# Side-chain swaps in a minibinder against thiamine diphosphokinase

Our target was thiamine diphosphokinase from Alphaproteobacteria: MSRFTLLLGGDLVRTPSLDALISGTRVIAADSGMRHAATLDIVPELWVGDFDSVPQDMIDAYPHVPRRVFPPEKDKTDGELAIAAALEAGATGLTLAGAFGGERPDHMFLHLTQALQLSERGIDARLTSGAQEGLPLALGRRHLFDYPQDMLFSILAFSPLSGLTVEGAKWPLDAVEVAFGSSLTLSNAVDGRLAVTLEKGRALLVAHLLDDGAH

We started from this 90-residue minibinder: SSIELSPAQRARAEKIAKILKRIFSRHPSPGDNPQLMEAFVKRFGELLVLNGYSEEDVAKLASKSHKELMALFRELRARTLEMEAALAAQ

Predicted starting complex, target first:
């Protein structure tokens, strides 16, 4: 079992739950995602990207971190390169830190769909900003969550959904059908032990962590 | 693999869902998704009909706490799943 944390370009705040999530993992930074290394007080084992937009003082701050440099005209994002590097190194689990927010909604969308694709390939994928986390819903599995009472969560659909069951929630759902583009599954809350089962479709659980952490 | 409601049962479930909607609407939270509540009360109404509850029985649920109502929902769902399993075994 080999878990990697990828430092991506979106938003990230440090929290005790984030520290616990990434503890003992191997770390790869993608381009400007390296800025999170100082926030987390960690040193990645690898830094990938084209580095054209990375400040020179950041490059100088990590002279001993190997860099895997790619041309700016490459056909893959820095996040994709980081995922590929982790998989090449034998990753069976990936935490995409800095996956939400930032200035690029297109990159955020890609991170979400990449997490789903990884999960479909049998990789244990998770997204985080420290303040939110996202988890792919594997089909036919009853996912259990240790979230506190009243924690807000949504289920984001990337296709029509069939057989969506949500237990331990303020508004339970029992094997419902969800049309693509529906807002039905947004803004629920934990009530007891949250459990989610999905029979068909592609969906991500997004939780809004109660302890937003220090700024 | 689920029990379907007859047209008469669907009509009863819809009336019961309106009663349940009133019960569950008495303390709405800001930012709640009304579609979630609607889906939940629709299914709860179906389960109540499948388990023999009348509209009069459902009206009495207004005196129950949220915790008690959720426990009833889980109980009726479990009983309905057992009924479906028994029918599939025939």
């Amino acid at each position: 079992m080999s878990r990697f944390t990828l430092l991506l370009g979106g938003d990230l705040v440090r929290t005790p739950s984030l520290d616990a999530l990434i503890s003992g993992t191997r770390v790869i930074a993608a381009d400007s995602g390296m800025r999170h290394a100082a926030t987390l007080d960690i040193v990645p084992e690898l830094w990938v990207g084209d580095f054209d937009s990375v400040p020179q003082d950041m490059i100088d701050a990590y002279p001993h971190v190997p860099r895997r440099v790619f041309p700016p005209e490459k056909d893959k994002t820095d996040g994709e390169l980081a995922i590929a590097a982790a998989l090449e190194a034998g990753a069976t689990g990936l935490t995409l830190a800095g996956a939400f927010g930032g200035e690029r909604p297109d990159h955020m969308f890609l991170h979400l769909t990449q997490a789903l694709q990884l999960s479909e390939r049998g990789i244990d994928a998770r997204l985080t900003s420290g303040a939110q986390e996202g988890l792919p819903l594997a089909l036919g599995r009853r996912h259990l969550f240790d979230y506190p009472q009243d924690m807000l969560f949504s289920i984001l659909a990337f296709s029509p959904l069939s057989g969506l069951t949500v237990e331990g929630a303020k508004w339970p759902l029992d094997a419902v059908e969800v049309a693509f583009g529906s807002s039905l599954t947004l803004s629920n809350a934990v009530d007891g032990r949250l459990a989610v089962t999905l029979e068909k479709g592609r969906a991500l659980l997004v939780a809004h962590l109660l302890d937003d952490g220090a700024h | 693999s689920s029990i379907e409601l007859s047209p008469a049962q669907r009509a009863r479930a819809e009336k019961i869902a309106k009663i349940l909607k009133r019960i569950f609407s008495r303390h709405p939270s800001p930012g709640d998704n009304p579609q979630l509540m609607e889906a939940f009360v629709k299914r709860f109404g179906e389960l109540l009909v499948l388990n023999g509850y009348s509209e009069e029985d459902v009206a009495k649920l207004a005196s129950k706490s949220h915790k008690e109502l959720m426990a009833l929902f889980r109980e009726l769902r479990a009983r309905t799943l057992e009924m479906e399993a028994a029918l599939a075994a025939q």

Let's get to know the site. One stretch of the target ran from E167 to A175, with nonpolar W171, P172 and L173 lying between charged K170 and D174. Another, mostly loop, ran from S182 to N188. The binder faced them with helices 1, 2 and 4 and the loop leading into helix 2.

Every structure here was computed, and every verdict on binding came from a prediction about the interface, with nothing measured. Each round made one swap in the best design so far, which I'll call the parent sequence.

## 1. L36V

Here's the takeaway for L36V: predicted binding deteriorated sharply. In binder helix 2, L36 had nestled against the target's W171, L173, L184 and N188. Valine, a carbon shorter, reached only W171 and L173, and binder N33 lost its hydrogen bond to the target's L184 backbone. Leucine's reach apparently helped seat the neighboring loop too.

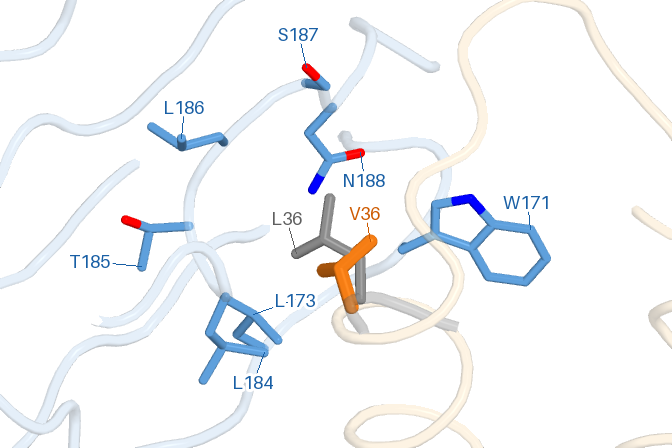
L36V, with the old side chain in gray, the new one in orange, and target residues including W171, L173, L184 and N188 in blue. Here and below, any dashes link polar atoms that lie close in one sampled model; the text goes by what most predictions agree on, which may be fewer bonds.

## 2. R43Y

For R43Y, predicted binding to the target was far lower. R43, also in binder helix 2, had lain against the target's D174 and formed a salt bridge with it. The tyrosine variant could not be placed reliably, so I can only infer that removing the positive charge beside that carboxylate was costly.

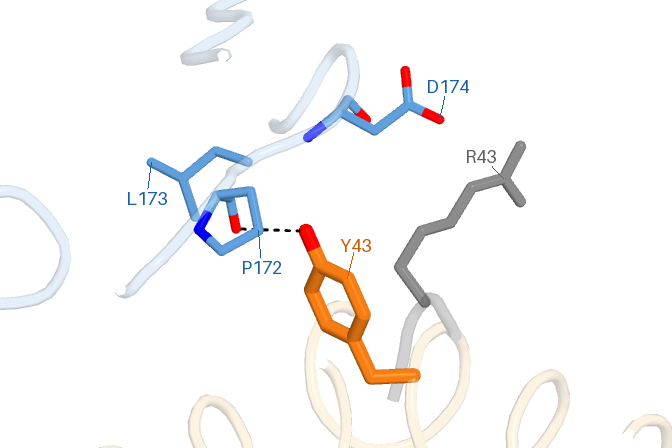
R43Y beside target residues P172, L173 and D174.

## 3. F40Y

F40Y was evaluated for its effect on binding, and the computed call was strongly unfavorable. Either ring, projecting from binder helix 2, touched the target's W171 and P172, but binder D32 lost its salt bridge to target K170. Perhaps the added hydroxyl was hard to accommodate and nudged the binder out of position.

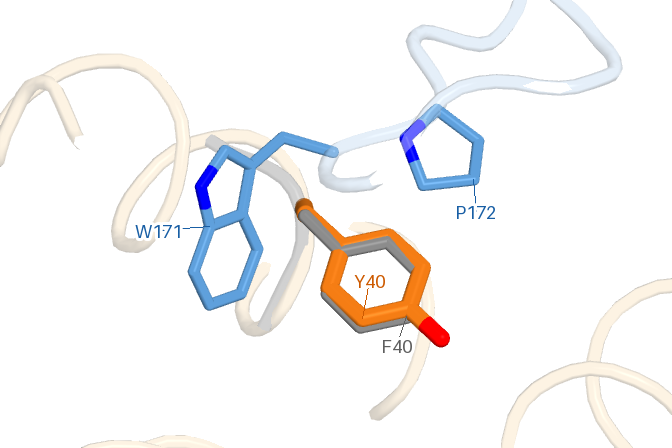
F40Y with the target's W171 and P172.

## 4. M70S

When M70S was introduced into the parent sequence, modelled binding was greatly weakened. M70 had extended from binder helix 4 to the target's P172. The variant gave no trustworthy arrangement of the complex, though a small, polar serine would presumably cover that proline ring poorly.

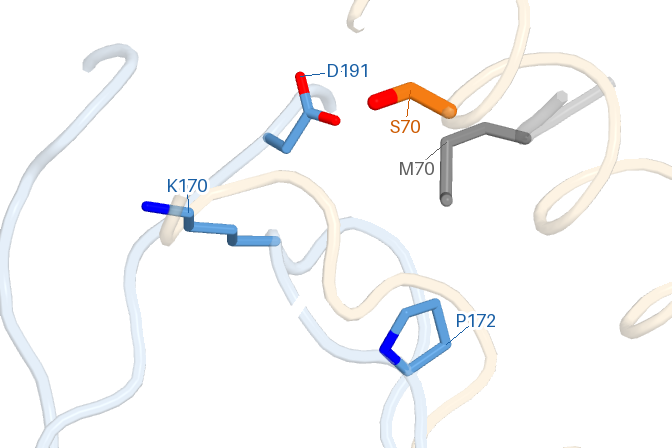
M70S, laid onto the parent's pose, near target residues K170, P172 and D191.

## 5. M37F

The takeaway for M37F was that predicted binding deteriorated. Like methionine, phenylalanine at this helix 2 position rested on the target's W171, but binder F24 lost its own contact with that tryptophan. My reading is that the rigid ring crowded out a neighbor that flexible methionine had left room for.

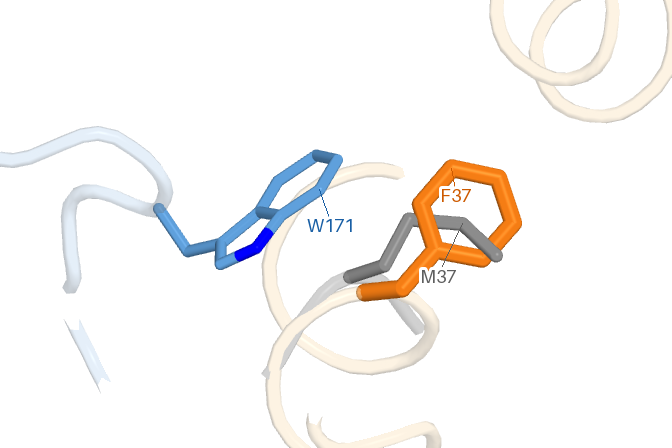
M37F next to the target's W171.

## 6. F40L

For F40L, expected binding was much lower. Leucine still met the target's W171 and P172, yet target K170 lost both its hydrogen bond from binder S29 and its salt bridge with binder D32. Both a larger and a smaller residue had now disturbed the K170 contacts, suggesting that phenylalanine's shape helped set how the binder sat.

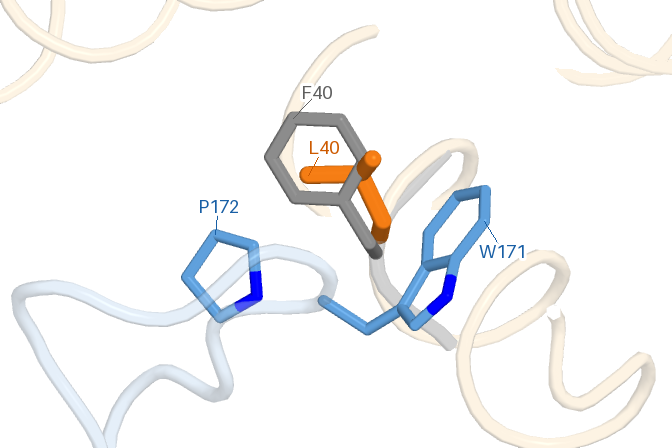
F40L alongside target residues W171 and P172.

## 7. S2R

S2R was evaluated next, and the predicted effect on binding was favorable. Near the binder's N-terminus, serine had made no lasting contact with the target. Arginine formed a salt bridge with target D174 and a hydrogen bond to its backbone, so length and positive charge probably both helped. This variant became the parent sequence.

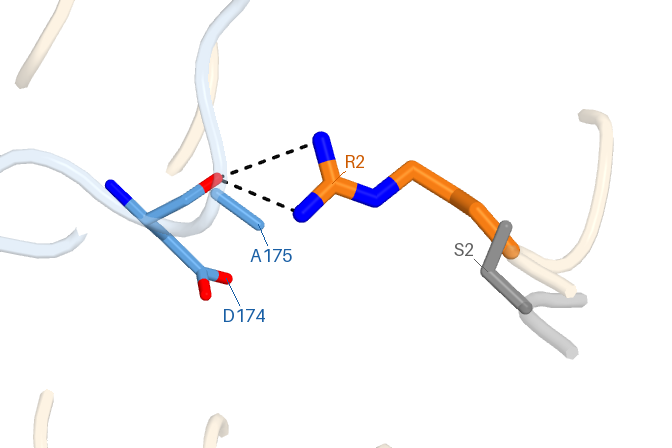
S2R with the target's D174 and A175.

## 8. P30R

When P30R was introduced into the new parent sequence, predicted binding was left essentially unchanged. This binder loop proline had only grazed the target's L152, and arginine found no consistent partner. Extra positive charge seemed to offer little with nothing to pair with, and the swap was not kept.

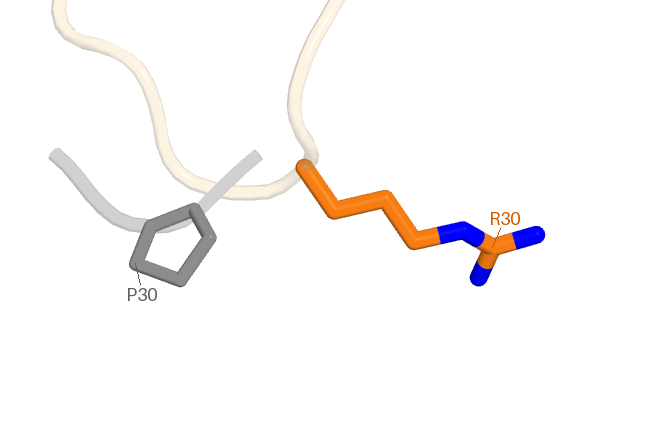
P30R, with the old binder laid onto the new pose and no target residue close enough to draw.

## 9. F24M

Here's the takeaway for F24M: computed binding declined. From binder helix 1, both side chains touched the target's W171, so the contacts alone did not explain the result. One possibility is that a flat aromatic ring matched tryptophan better than a flexible chain did.

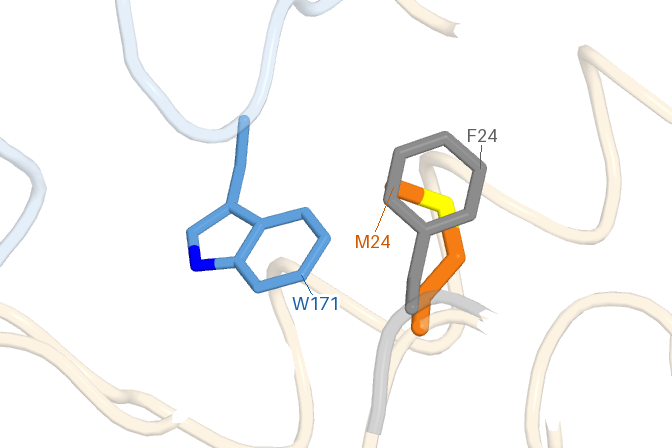
F24M beside target residue W171.

## 10. L36I

For L36I, modelled binding was lower. Isoleucine kept the same target partners, W171, L173, L184 and N188, leaving no missing contact to blame. It has leucine's atoms but branches closer to the backbone, which may have suited the helix or the local packing less well.

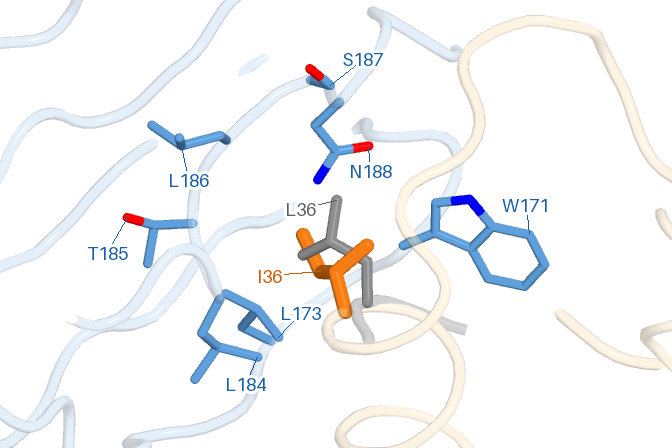
L36I among target residues including W171, L173, L184 and N188.

## 11. L36M

L36M was assessed, and the call on predicted binding was unfavorable. Methionine held on to the target's W171, L184 and N188 and picked up T185 and L186, but let go of L173. Notice that spreading farther along the loop brought no net benefit. Leucine's branched tip probably filled this space more snugly.

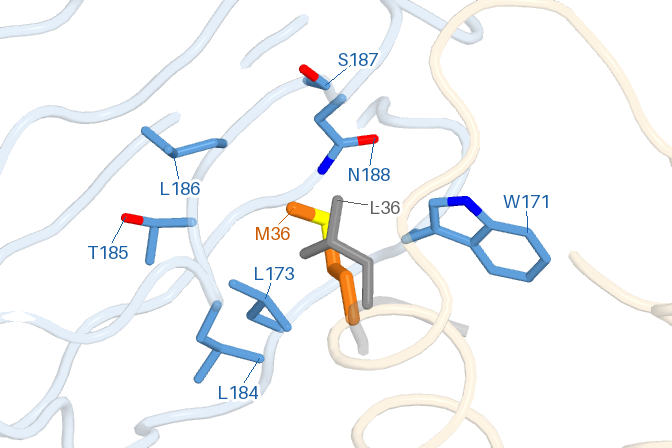
L36M with the target's W171, L173 and L184 through N188.

## 12. R2L

When R2L went into the parent sequence, expected binding was weakened. The salt bridge and backbone hydrogen bond to target D174 disappeared, and leucine settled on nothing in their place. Together with the original serine, this suggested that binder position 2 depended on arginine's polar, charged end more than on bulk. R2 stayed.

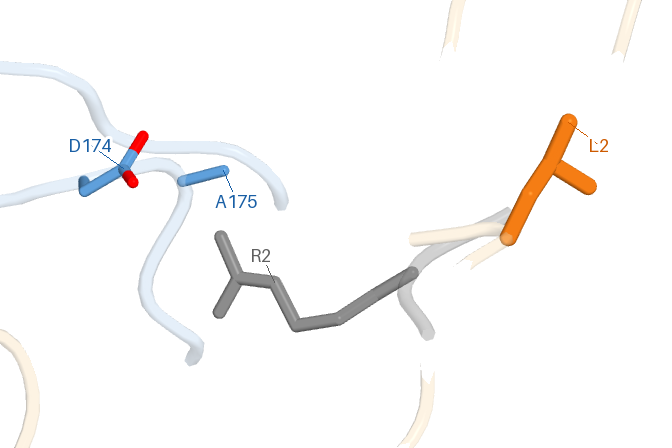
R2L near target residues D174 and A175.

## 13. R77M

The takeaway for R77M was a drop in predicted binding. Methionine in binder helix 4 still leaned against the target's D174 but could not replace arginine's salt bridge. Binder R2 gained a hydrogen bond to the backbone of target A175, which apparently did not make up for the lost charge pair.

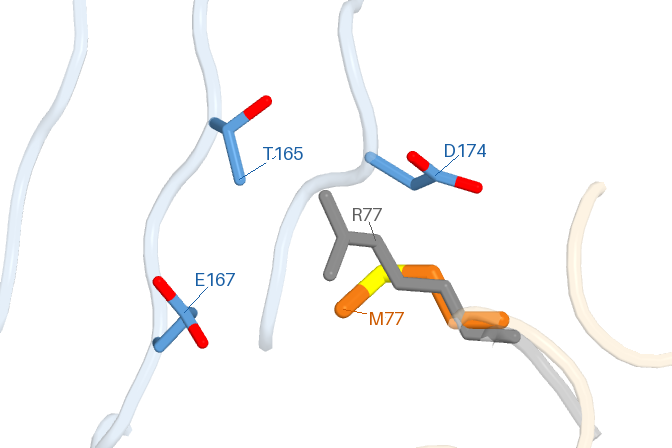
R77M with the target's T165, E167 and D174.

## 14. M37F

For M37F, this time with R2 in place, computed binding was again lower. As in round 5, the new ring touched target W171 while binder F24 lost touch with it. The added arginine did not seem to relieve that local competition for space.

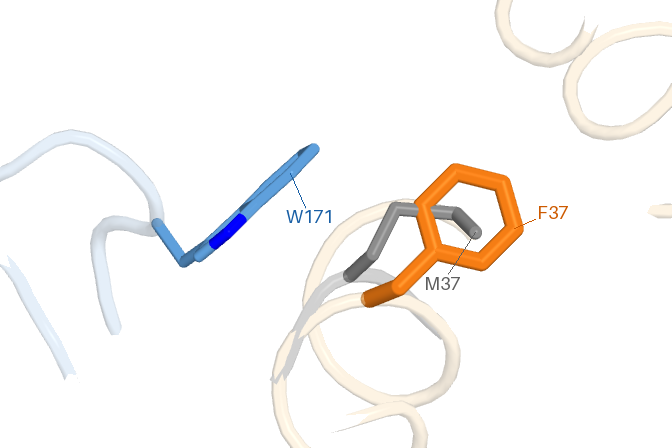
M37F in the R2-containing binder, beside the target's W171.

## 15. L36V

L36V was also evaluated with R2 present, and the predicted effect was unfavorable, though less severe than in round 1. Valine now touched the target's W171 and L184 but missed L173 and N188, and binder N33 again lost its bond to the L184 backbone. In both settings, valine looked too short to span the patch.

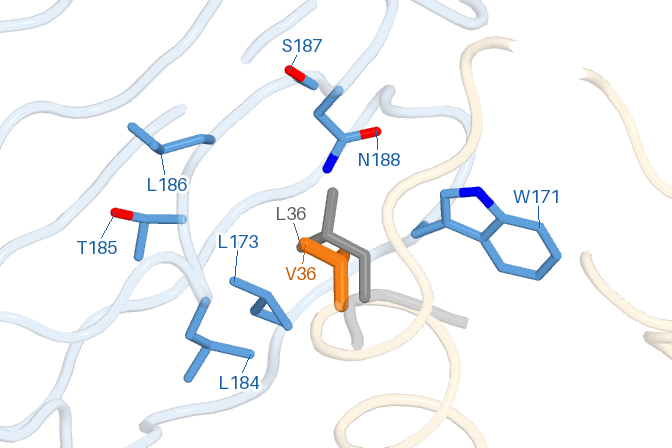
L36V in the R2-containing binder, with target residues including W171, L173, L184 and N188.

## 16. N33V

When N33V was introduced into the parent sequence, predicted binding was severely weakened. From the binder's loop, N33 had hydrogen-bonded to the target backbone at S183, L184 and L186. There was no dependable model of the variant complex to inspect, but valine's side chain cannot make such bonds, which likely cost the binder an anchor.

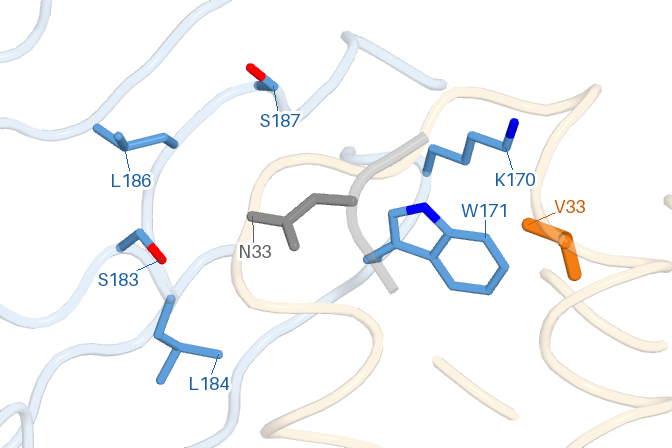
N33V, laid onto the parent's pose, near target residues including S183, L184 and L186.

## 17. F73Y

Here's the takeaway for F73Y: predicted binding improved. In binder helix 4, tyrosine sat against the target's P172 just as phenylalanine had, and no new contact accounted for the gain. Recall that the same swap fared badly at binder position 40, so the hydroxyl's surroundings presumably mattered. Y73 joined R2 in the parent sequence.

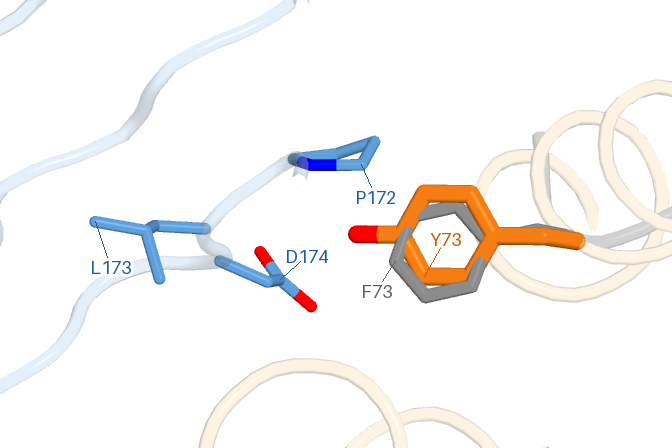
F73Y beside the target's P172, L173 and D174.

## 18. Y73I

For Y73I, modelled binding was far lower. Isoleucine failed to maintain contact with target P172, and a new hydrogen bond from binder H66 to target D191 did not rescue the design. Aromatic faces often stack well on proline, which may be why both phenylalanine and tyrosine served better here.

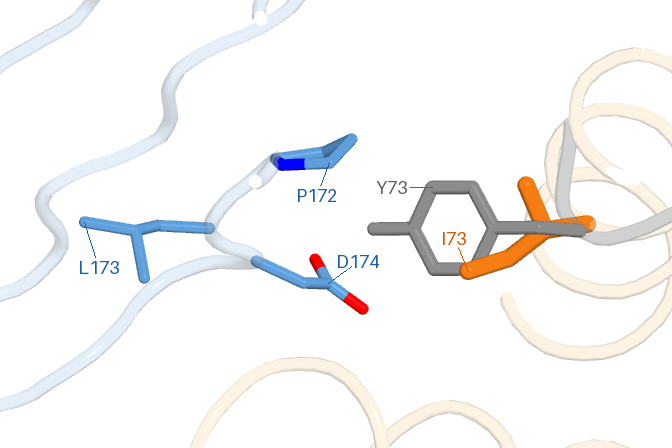
Y73I with target residues P172, L173 and D174.

## What this target wants from a binder

The best design in the series carried S2R+F73Y. Its interface was confidently modelled, and its predicted binding ranked far above that of the start.

Here is its sequence: SRIELSPAQRARAEKIAKILKRIFSRHPSPGDNPQLMEAFVKRFGELLVLNGYSEEDVAKLASKSHKELMALYRELRARTLEMEAALAAQ

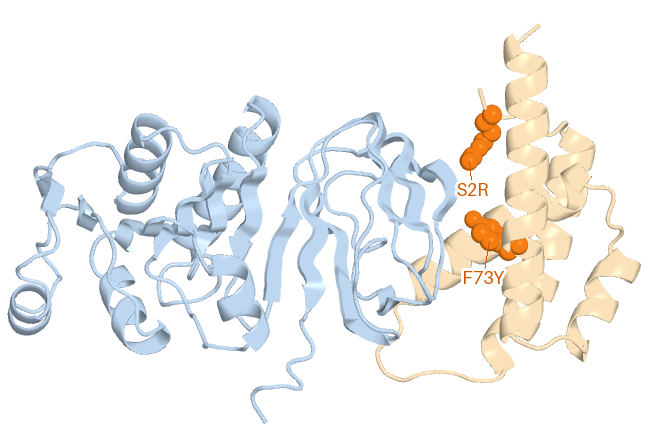
The whole final complex, with the target in pale blue, the binder in pale orange, and the changed side chains R2 and Y73 as orange spheres.

So what should you take home? First, the predictions favored a closely fitted, largely nonpolar core around the target's W171 and P172. Binder F24, L36, M37 and F40 gathered around the tryptophan, while F40, M70 and Y73 covered the proline. Leucine beat valine, isoleucine and methionine at 36. Phenylalanine was preferred at 24 and 40, methionine at 37 and 70, and an aromatic ring, especially tyrosine, at 73.

Second, they favored polar side chains with definite partners. Binder N33 offered an amide to the target's loop backbone, and arginines at 2, 43 and 77 converged on target D174, with R77 also reaching E167 in the final design. Binder S29 and D32 engaged target K170, and binder Q35 met S183 and L184, although none of those binder positions was varied.

Finally, the predictions argued against removing those arginines or the N33 amide, shrinking the core residues, or adding bulk at 37 and 40, and an unpaired charge at 30 bought nothing. Look beyond the residue you swap, because several of these variants kept their own contacts while a neighbor lost its hold on the target.